# Mutations in a minibinder against ribonuclease VapC

The target was ribonuclease VapC from Archaea.

Target sequence: MVEKKYVDVNIFVYWLAKHPEYGEKAREWIRRIEHSRRGEYITSALTLYELAVILSGLTGKNLREERLVKTIIDAVTKLPSLEVVALKWEDHVRALELMQKHSLDYEDSLHLATALRSKATKIISNNKDFDKTPIKRIF

Starting minibinder sequence: NEGVENIKEMVKILIKLIKELLKEGASDSDRKDVKRLYDFVSTLAELNGIENDDVRELRRLYREIMQ

Folding the sequences together gives this model.
């Protein structure tokens, strides 16, 4: 049985933006993903959207910059072993429960809902808010 | 502005990474990682009109490591 780990958006942010403190650790996670078997690491289609928003914002740009968005989406989707799972409307409904139950914001709750639906047992994230949830956080 | 300064920092950090990889001997996996990072950082620099010694150095190092 392959243990499934959900990769949070901040790993991709630290990696691509070369975060001075967390960038090297994030790069190590990307290398583990690249050398893994498909099914071991997943993320959400929501993560792709959020990543584009975050990285464009860091540089004073927005989602109208087609070249920028393409570069970001390609960087993640061309990781051959990473599975990007669809965001389903049911995840939105469950996220409302998770917001209340774990005092999470909506976006974190969407990630959690997707991770749980996908049977992920761990979440790779520097966001300590996930420590309040049933999924184990590692970083 | 702050966005421009963020990009300049990314450029400097990527220069340092490529220099380290060239010194150690870059693997195929290293080159794939550098390509993804370079595509992102160089696009940002271009869109913001940043053309300085660091950007030129980054471009030179990129061509070197990808050969």
């Amino acid at each position: 049985m392959v243990e499934k780990k959900y990769v949070d958006v901040n790993i991709f942010v630290y990696w691509l933006a070369k975060h001075p403190e967390y960038g090297e650790k994030a790069r190590e996670w990307i290398r583990r993903i690249e050398h893994s078997r498909r099914g071991e690491y997943i993320t959400s289609a929501l993560t792709l959207y959020e990543l584009a928003v975050i990285l464009s914002g860091l540089t004073g740009k927005n989602l109208r910059e087609e070249r920028l968005v393409k570069t970001i989406i390609d960087a993640v989707t061309k990781l051959p072993s990473l599975e990007v799972v669809a965001l389903k409307w049911e995840d939105h409904v469950r996220a409302l429960e998770l917001m209340q139950k774990h005092s999470l914001d909506y976006e974190d709750s969407l990630h959690l809902a997707t991770a749980l639906r996908s049977k992920a047992t761990k979440i790779i994230s520097n966001n300590k808010d996930f420590d309040k949830t049933p999924i184990k956080r590692i970083f | 502005n702050e966005g421009v300064e963020n990009i300049k920092e990314m450029v400097k950090i990527l220069i340092k990474l490529i220099k380290e990889l060239l010194k150690e001997g870059a693997s195929d996996s290293d080159r794939k990682d550098v390509k993804r990072l370079y595509d992102f950082v160089s696009t940002l620099a271009e869109l913001n009109g940043i053309e300085n010694d660091d950007v030129r150095e980054l471009r030179r190092l990129y061509r070197e490591i990808m050969q």

All structures and changes in binding described here were computed from modelled interfaces rather than measured.

## L17F/L44K/L47F

The first candidate, L17F/L44K/L47F, was predicted to destabilize the complex relative to the starting design. Leu17, in the binder's first helix, had rested against target Arg27. In the second helix, Leu44 had touched target Thr59 and Leu68, and Leu47 had also met Leu68. The candidate could not be placed reliably on the target, so its contacts were unknown, and no single mutation could be blamed.

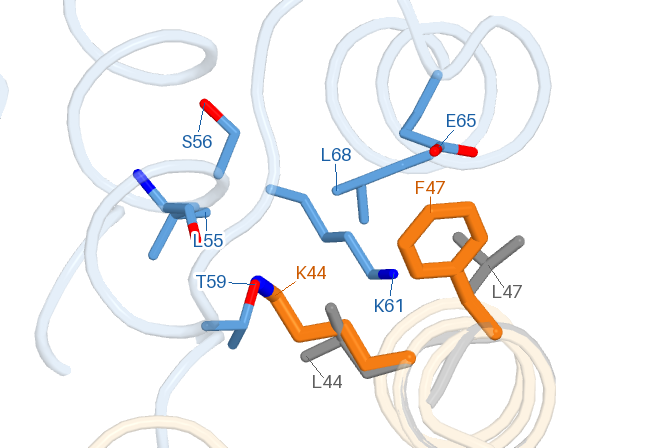
L47F and L44K overlaid on the earlier design's pose near target Thr59, Lys61 and Leu68, with old side chains gray, new ones orange and target residues blue. Throughout, dashed lines are the polar contacts of just the one model drawn; the text follows the consensus of the predictions, so the two can differ.

## T43K

Predicted affinity fell with T43K. The second-helix threonine had lain against target Arg67. No trustworthy arrangement emerged for the lysine variant, but a positive charge beside that arginine may have been repelled.

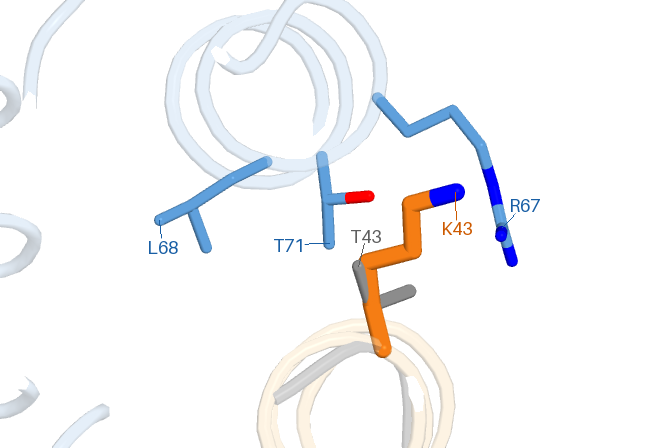
T43K overlaid on the earlier design's pose, with target Arg67, Leu68 and Thr71.

## L47R

The L47R candidate was expected to be a weaker binder than the starting design. Binder Leu47 had made a backbone hydrogen bond to target Lys61 and a nonpolar contact with target Leu68. Arginine probably suited that leucine less well, although the candidate's binding geometry was too uncertain to show this.

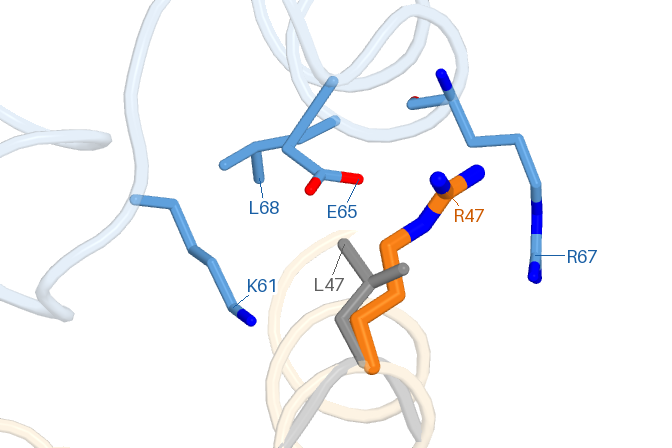
L47R superimposed on the earlier design's pose, with target Lys61, Glu65, Arg67 and Leu68.

## T43Q/E46D/L47W

Computed binding went down with T43Q/E46D/L47W, leaving the starting sequence as the best design so far. Binder Thr43 and Leu47 had leaned on target Arg67 and Leu68, respectively, while binder Glu46 had formed a salt bridge with Arg67. A shorter acid or bulkier neighbors might have spoiled this fit, but the mutations came together and gave no dependable structure.

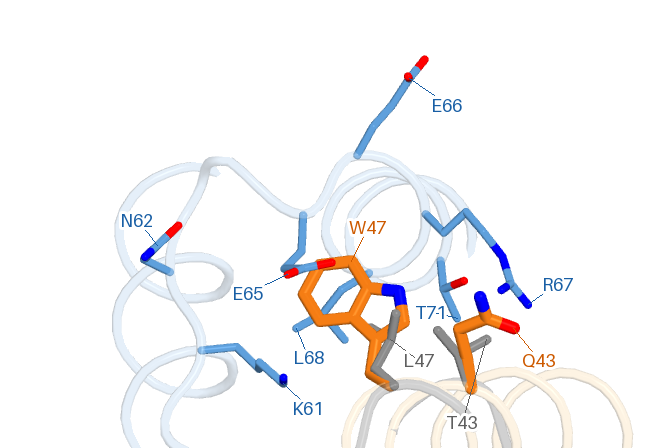
L47W and T43Q superimposed on the earlier design's pose, near target Lys61, Glu65, Arg67, Leu68 and Thr71.

## N6I

N6I left predicted affinity about the same and was not kept. In the first helix, Asn6 had hydrogen-bonded to the backbone of target Leu58, which an isoleucine side chain cannot do. The bond may therefore have contributed little, though the candidate's position on the target was uncertain.

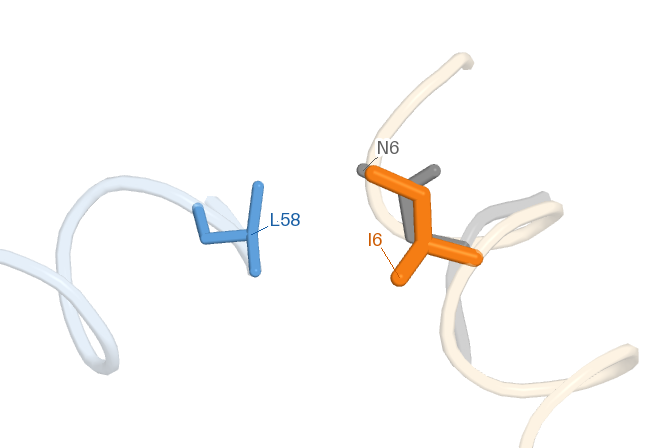
N6I beside target Leu58.

## I13A

I13A was predicted to stabilize the complex greatly, and this candidate became the best design so far. The first-helix alanine still touched target Lys18, as isoleucine had, while binder Ser29 gained hydrogen bonds to target Arg31 and His35. Trimming a bulky, branched side chain to a methyl group may have let the binder settle more comfortably against the loop carrying Lys18.

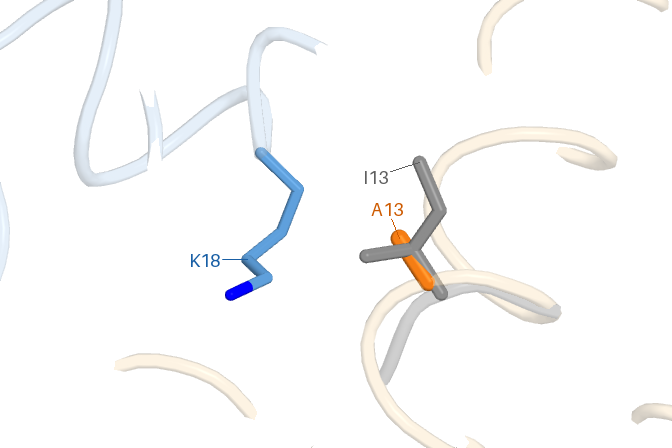
I13A beside target Lys18.

## D33M

Adding D33M to the I13A design made computed binding go down sharply. Asp33, in the second helix, had hydrogen-bonded to target Trp15 and nestled against target Arg27 in a salt bridge. The methionine variant could not be positioned with confidence, but losing a carboxylate that served both partners was a plausible cause.

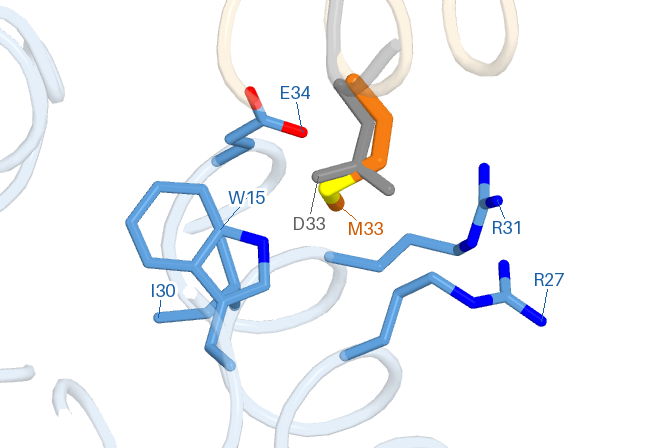
D33M among target Trp15, Arg27, Ile30, Arg31 and Glu34.

## E46W

With E46W, the candidate was expected to be a much weaker binder. Tryptophan still lay against target Arg67, but the glutamate's salt bridge was gone, as was the hydrogen bond from binder Ser29 to target Arg31. An aromatic surface was apparently a poor substitute for an opposite charge at this end of the second helix.

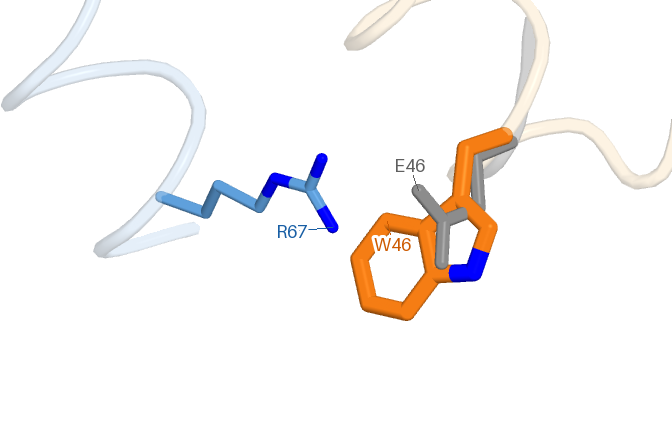
E46W beside target Arg67.

## L37F

Predicted affinity fell steeply with L37F. Leu37, in the second helix, had fitted against target Trp15, Leu16 and Lys18. Phenylalanine kept those partners and also reached target Arg27, but binder Leu17 lost its contact with that arginine, and binder Ser29 lost its bonds to target Arg31 and His35. The larger ring seemed to crowd the site at its neighbors' expense.

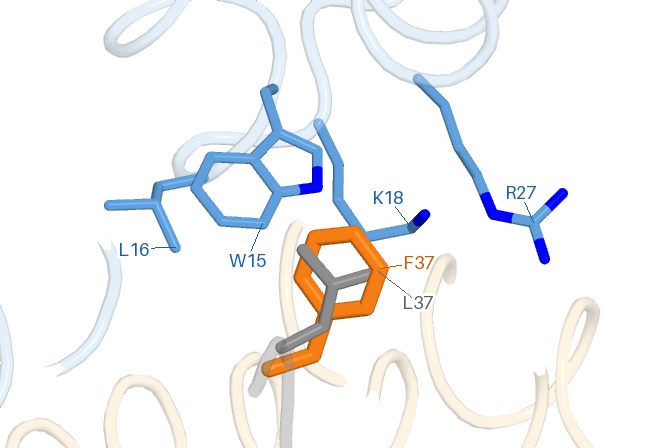
L37F with target Trp15, Leu16, Lys18 and Arg27.

## K32R

Computed binding went up with K32R, which was carried forward alongside I13A. The second-helix lysine had merely touched target Glu34, whereas arginine formed a salt bridge with it, perhaps because its broad guanidinium group reached the carboxylate more easily. Elsewhere, target Thr71 exchanged its contact with binder Phe40 for one with binder Thr43. Binder Ser29 lost its bonds to target Arg31 and His35, suggesting that these were dispensable.

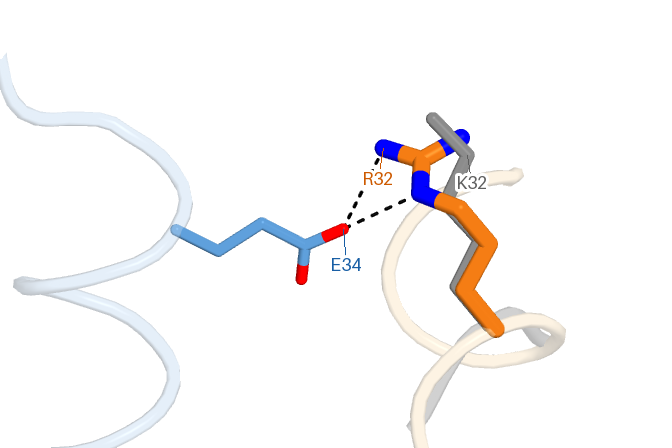
K32R beside target Glu34.

## L17Q/D30W/L37W

L17Q/D30W/L37W was predicted to destabilize the complex severely compared with I13A/K32R. Binder Leu17 had touched target Arg27, binder Asp30 had formed salt bridges with target Arg27 and Arg31, and binder Leu37 had sat against target Trp15, Leu16 and Lys18. No reliable structure showed what replaced these contacts. Crowding at position 37 would agree with L37F, but the lost charge or the polar glutamine could also have mattered.

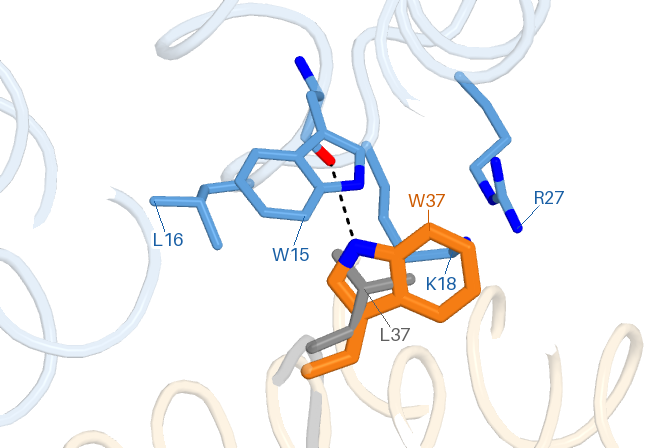
L37W with target Trp15, Leu16, Lys18 and Arg27.

## L44A

Predicted affinity rose markedly with L44A, making I13A/K32R/L44A the best design so far. Leucine had contacted target Thr59 and Leu68, and alanine retained only Thr59. Its second-helix neighbors, however, gained partners: Asp39 met target Thr71, Phe40 reached target Thr59, and Thr43 touched target Leu68. The smaller side chain probably allowed this stretch of helix to lie closer to the target.

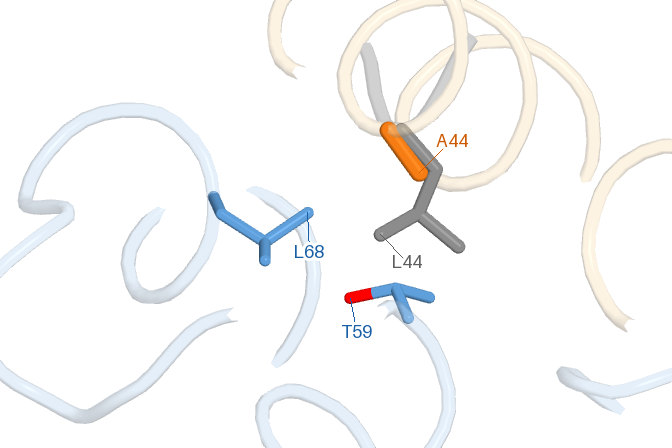
L44A with target Thr59 and Leu68.

## L21S

Computed binding was essentially unchanged by L21S, and leucine was retained. Both side chains only grazed target Arg27, so this first-helix position probably lay too far toward the rim of the interface for the substitution to matter.

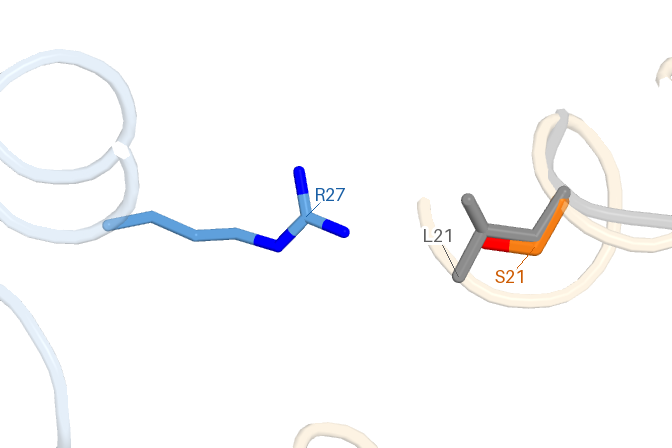
L21S near target Arg27.

## N48D

The N48D candidate was expected to bind about as well as the best design so far and was not adopted. The second-helix asparagine had hydrogen-bonded to the backbone of target Thr59, whereas aspartate formed a salt bridge with Lys61 in the adjoining target loop. Binder Leu47 now rested against that lysine but lost its backbone hydrogen bond to it. The gains and losses may simply have cancelled.

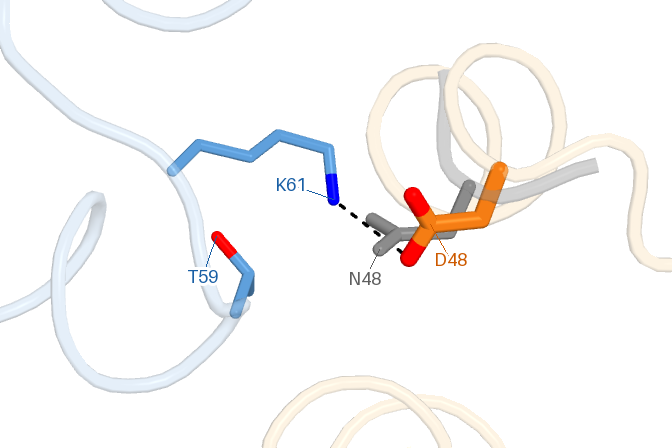
N48D with target Thr59 and Lys61.

## F40L

F40L was predicted to destabilize the complex. From the second helix, Phe40 had spanned a largely hydrophobic patch formed by target Leu16, Leu55, Thr59, Leu68 and Ile72. Leucine reached only target Leu16, Thr71 and Ile72, and binder Asp39 and Thr43 both lost touch with Thr71. Here, unlike at positions 13 and 44, a large side chain appeared to fill useful space.

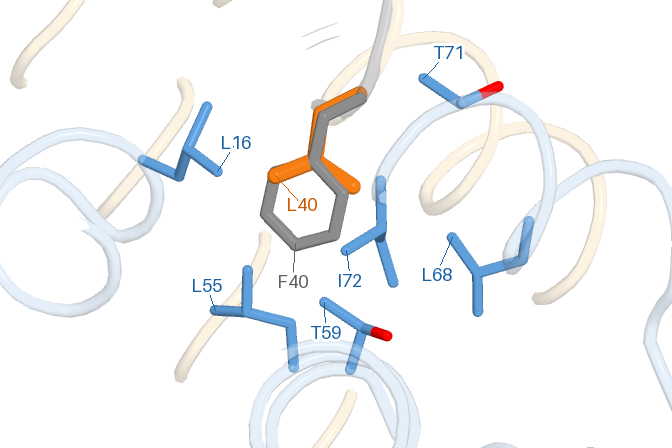
F40L among target Leu16, Leu55, Thr59, Leu68, Thr71 and Ile72.

## I7V/E9R/L37V

The I7V/E9R/L37V candidate was expected to be a stronger binder, and all three mutations were kept. In the first helix, Val7 preserved the isoleucine's contact with target Thr59. Binder Glu9 had lacked a steady partner, whereas Arg9 hydrogen-bonded to the backbone of target Ala17 and Lys18. In the second helix, Val37 stayed against target Trp15 and Lys18 but no longer reached Leu16. The new hydrogen bonds or the reduced bulk could have helped, but no candidate separated their effects.

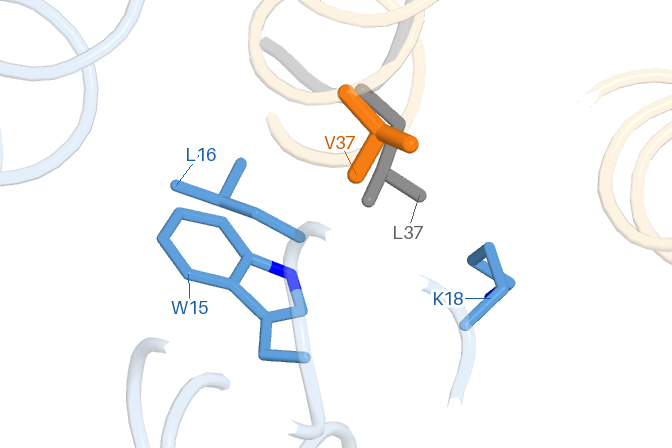
L37V with target Trp15, Leu16 and Lys18.

## I7V/E9R/I13A/K32R/L37V/L44A

The best design overall combined these six mutations and was expected to be a far stronger binder than the starting design. Its interface was modelled with confidence.

Final sequence: NEGVENVKRMVKALIKLIKELLKEGASDSDRRDVKRVYDFVSTAAELNGIENDDVRELRRLYREIMQ

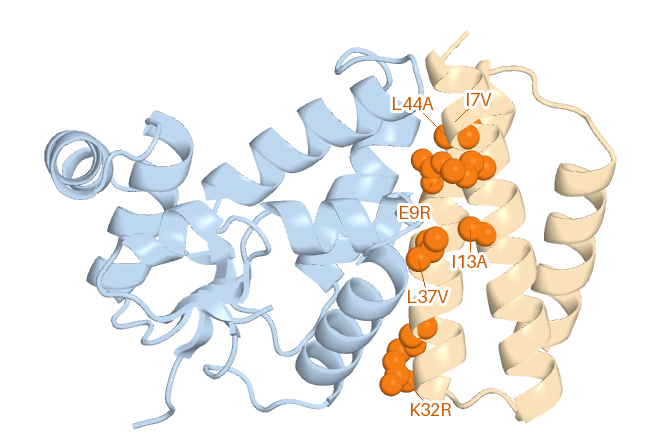
The whole final complex, with the target pale blue, the binder pale orange and the side chains that differ from the start shown as orange spheres.

## What VapC wants from a binder

The predictions favored a hydrophobic center with carefully matched side-chain sizes. Binder Phe40 covered the patch around target Leu16, Leu55, Leu68 and Ile72 better than leucine did. By contrast, alanine was strongly preferred at binder positions 13 and 44, facing target Lys18 and Thr59. Position 37 accommodated leucine or valine against target Trp15, and every candidate that replaced binder Leu47 lost predicted affinity.

Around this center, the predictions favored complementary charges: binder Asp33 against target Arg27 and Trp15, binder Glu46 against target Arg67, and binder Arg32 against target Glu34. Binder Asp30 and Arg36 added salt bridges to target Arg27 and Glu34, respectively, and binder Arg9 bonded to the target backbone, although their individual contributions were not isolated.

The changes to avoid, by these predictions, were aromatic bulk at binder position 37, a smaller side chain at 40, positive charge at 43 or 47, and hydrophobic replacements for the acids at 33 and 46.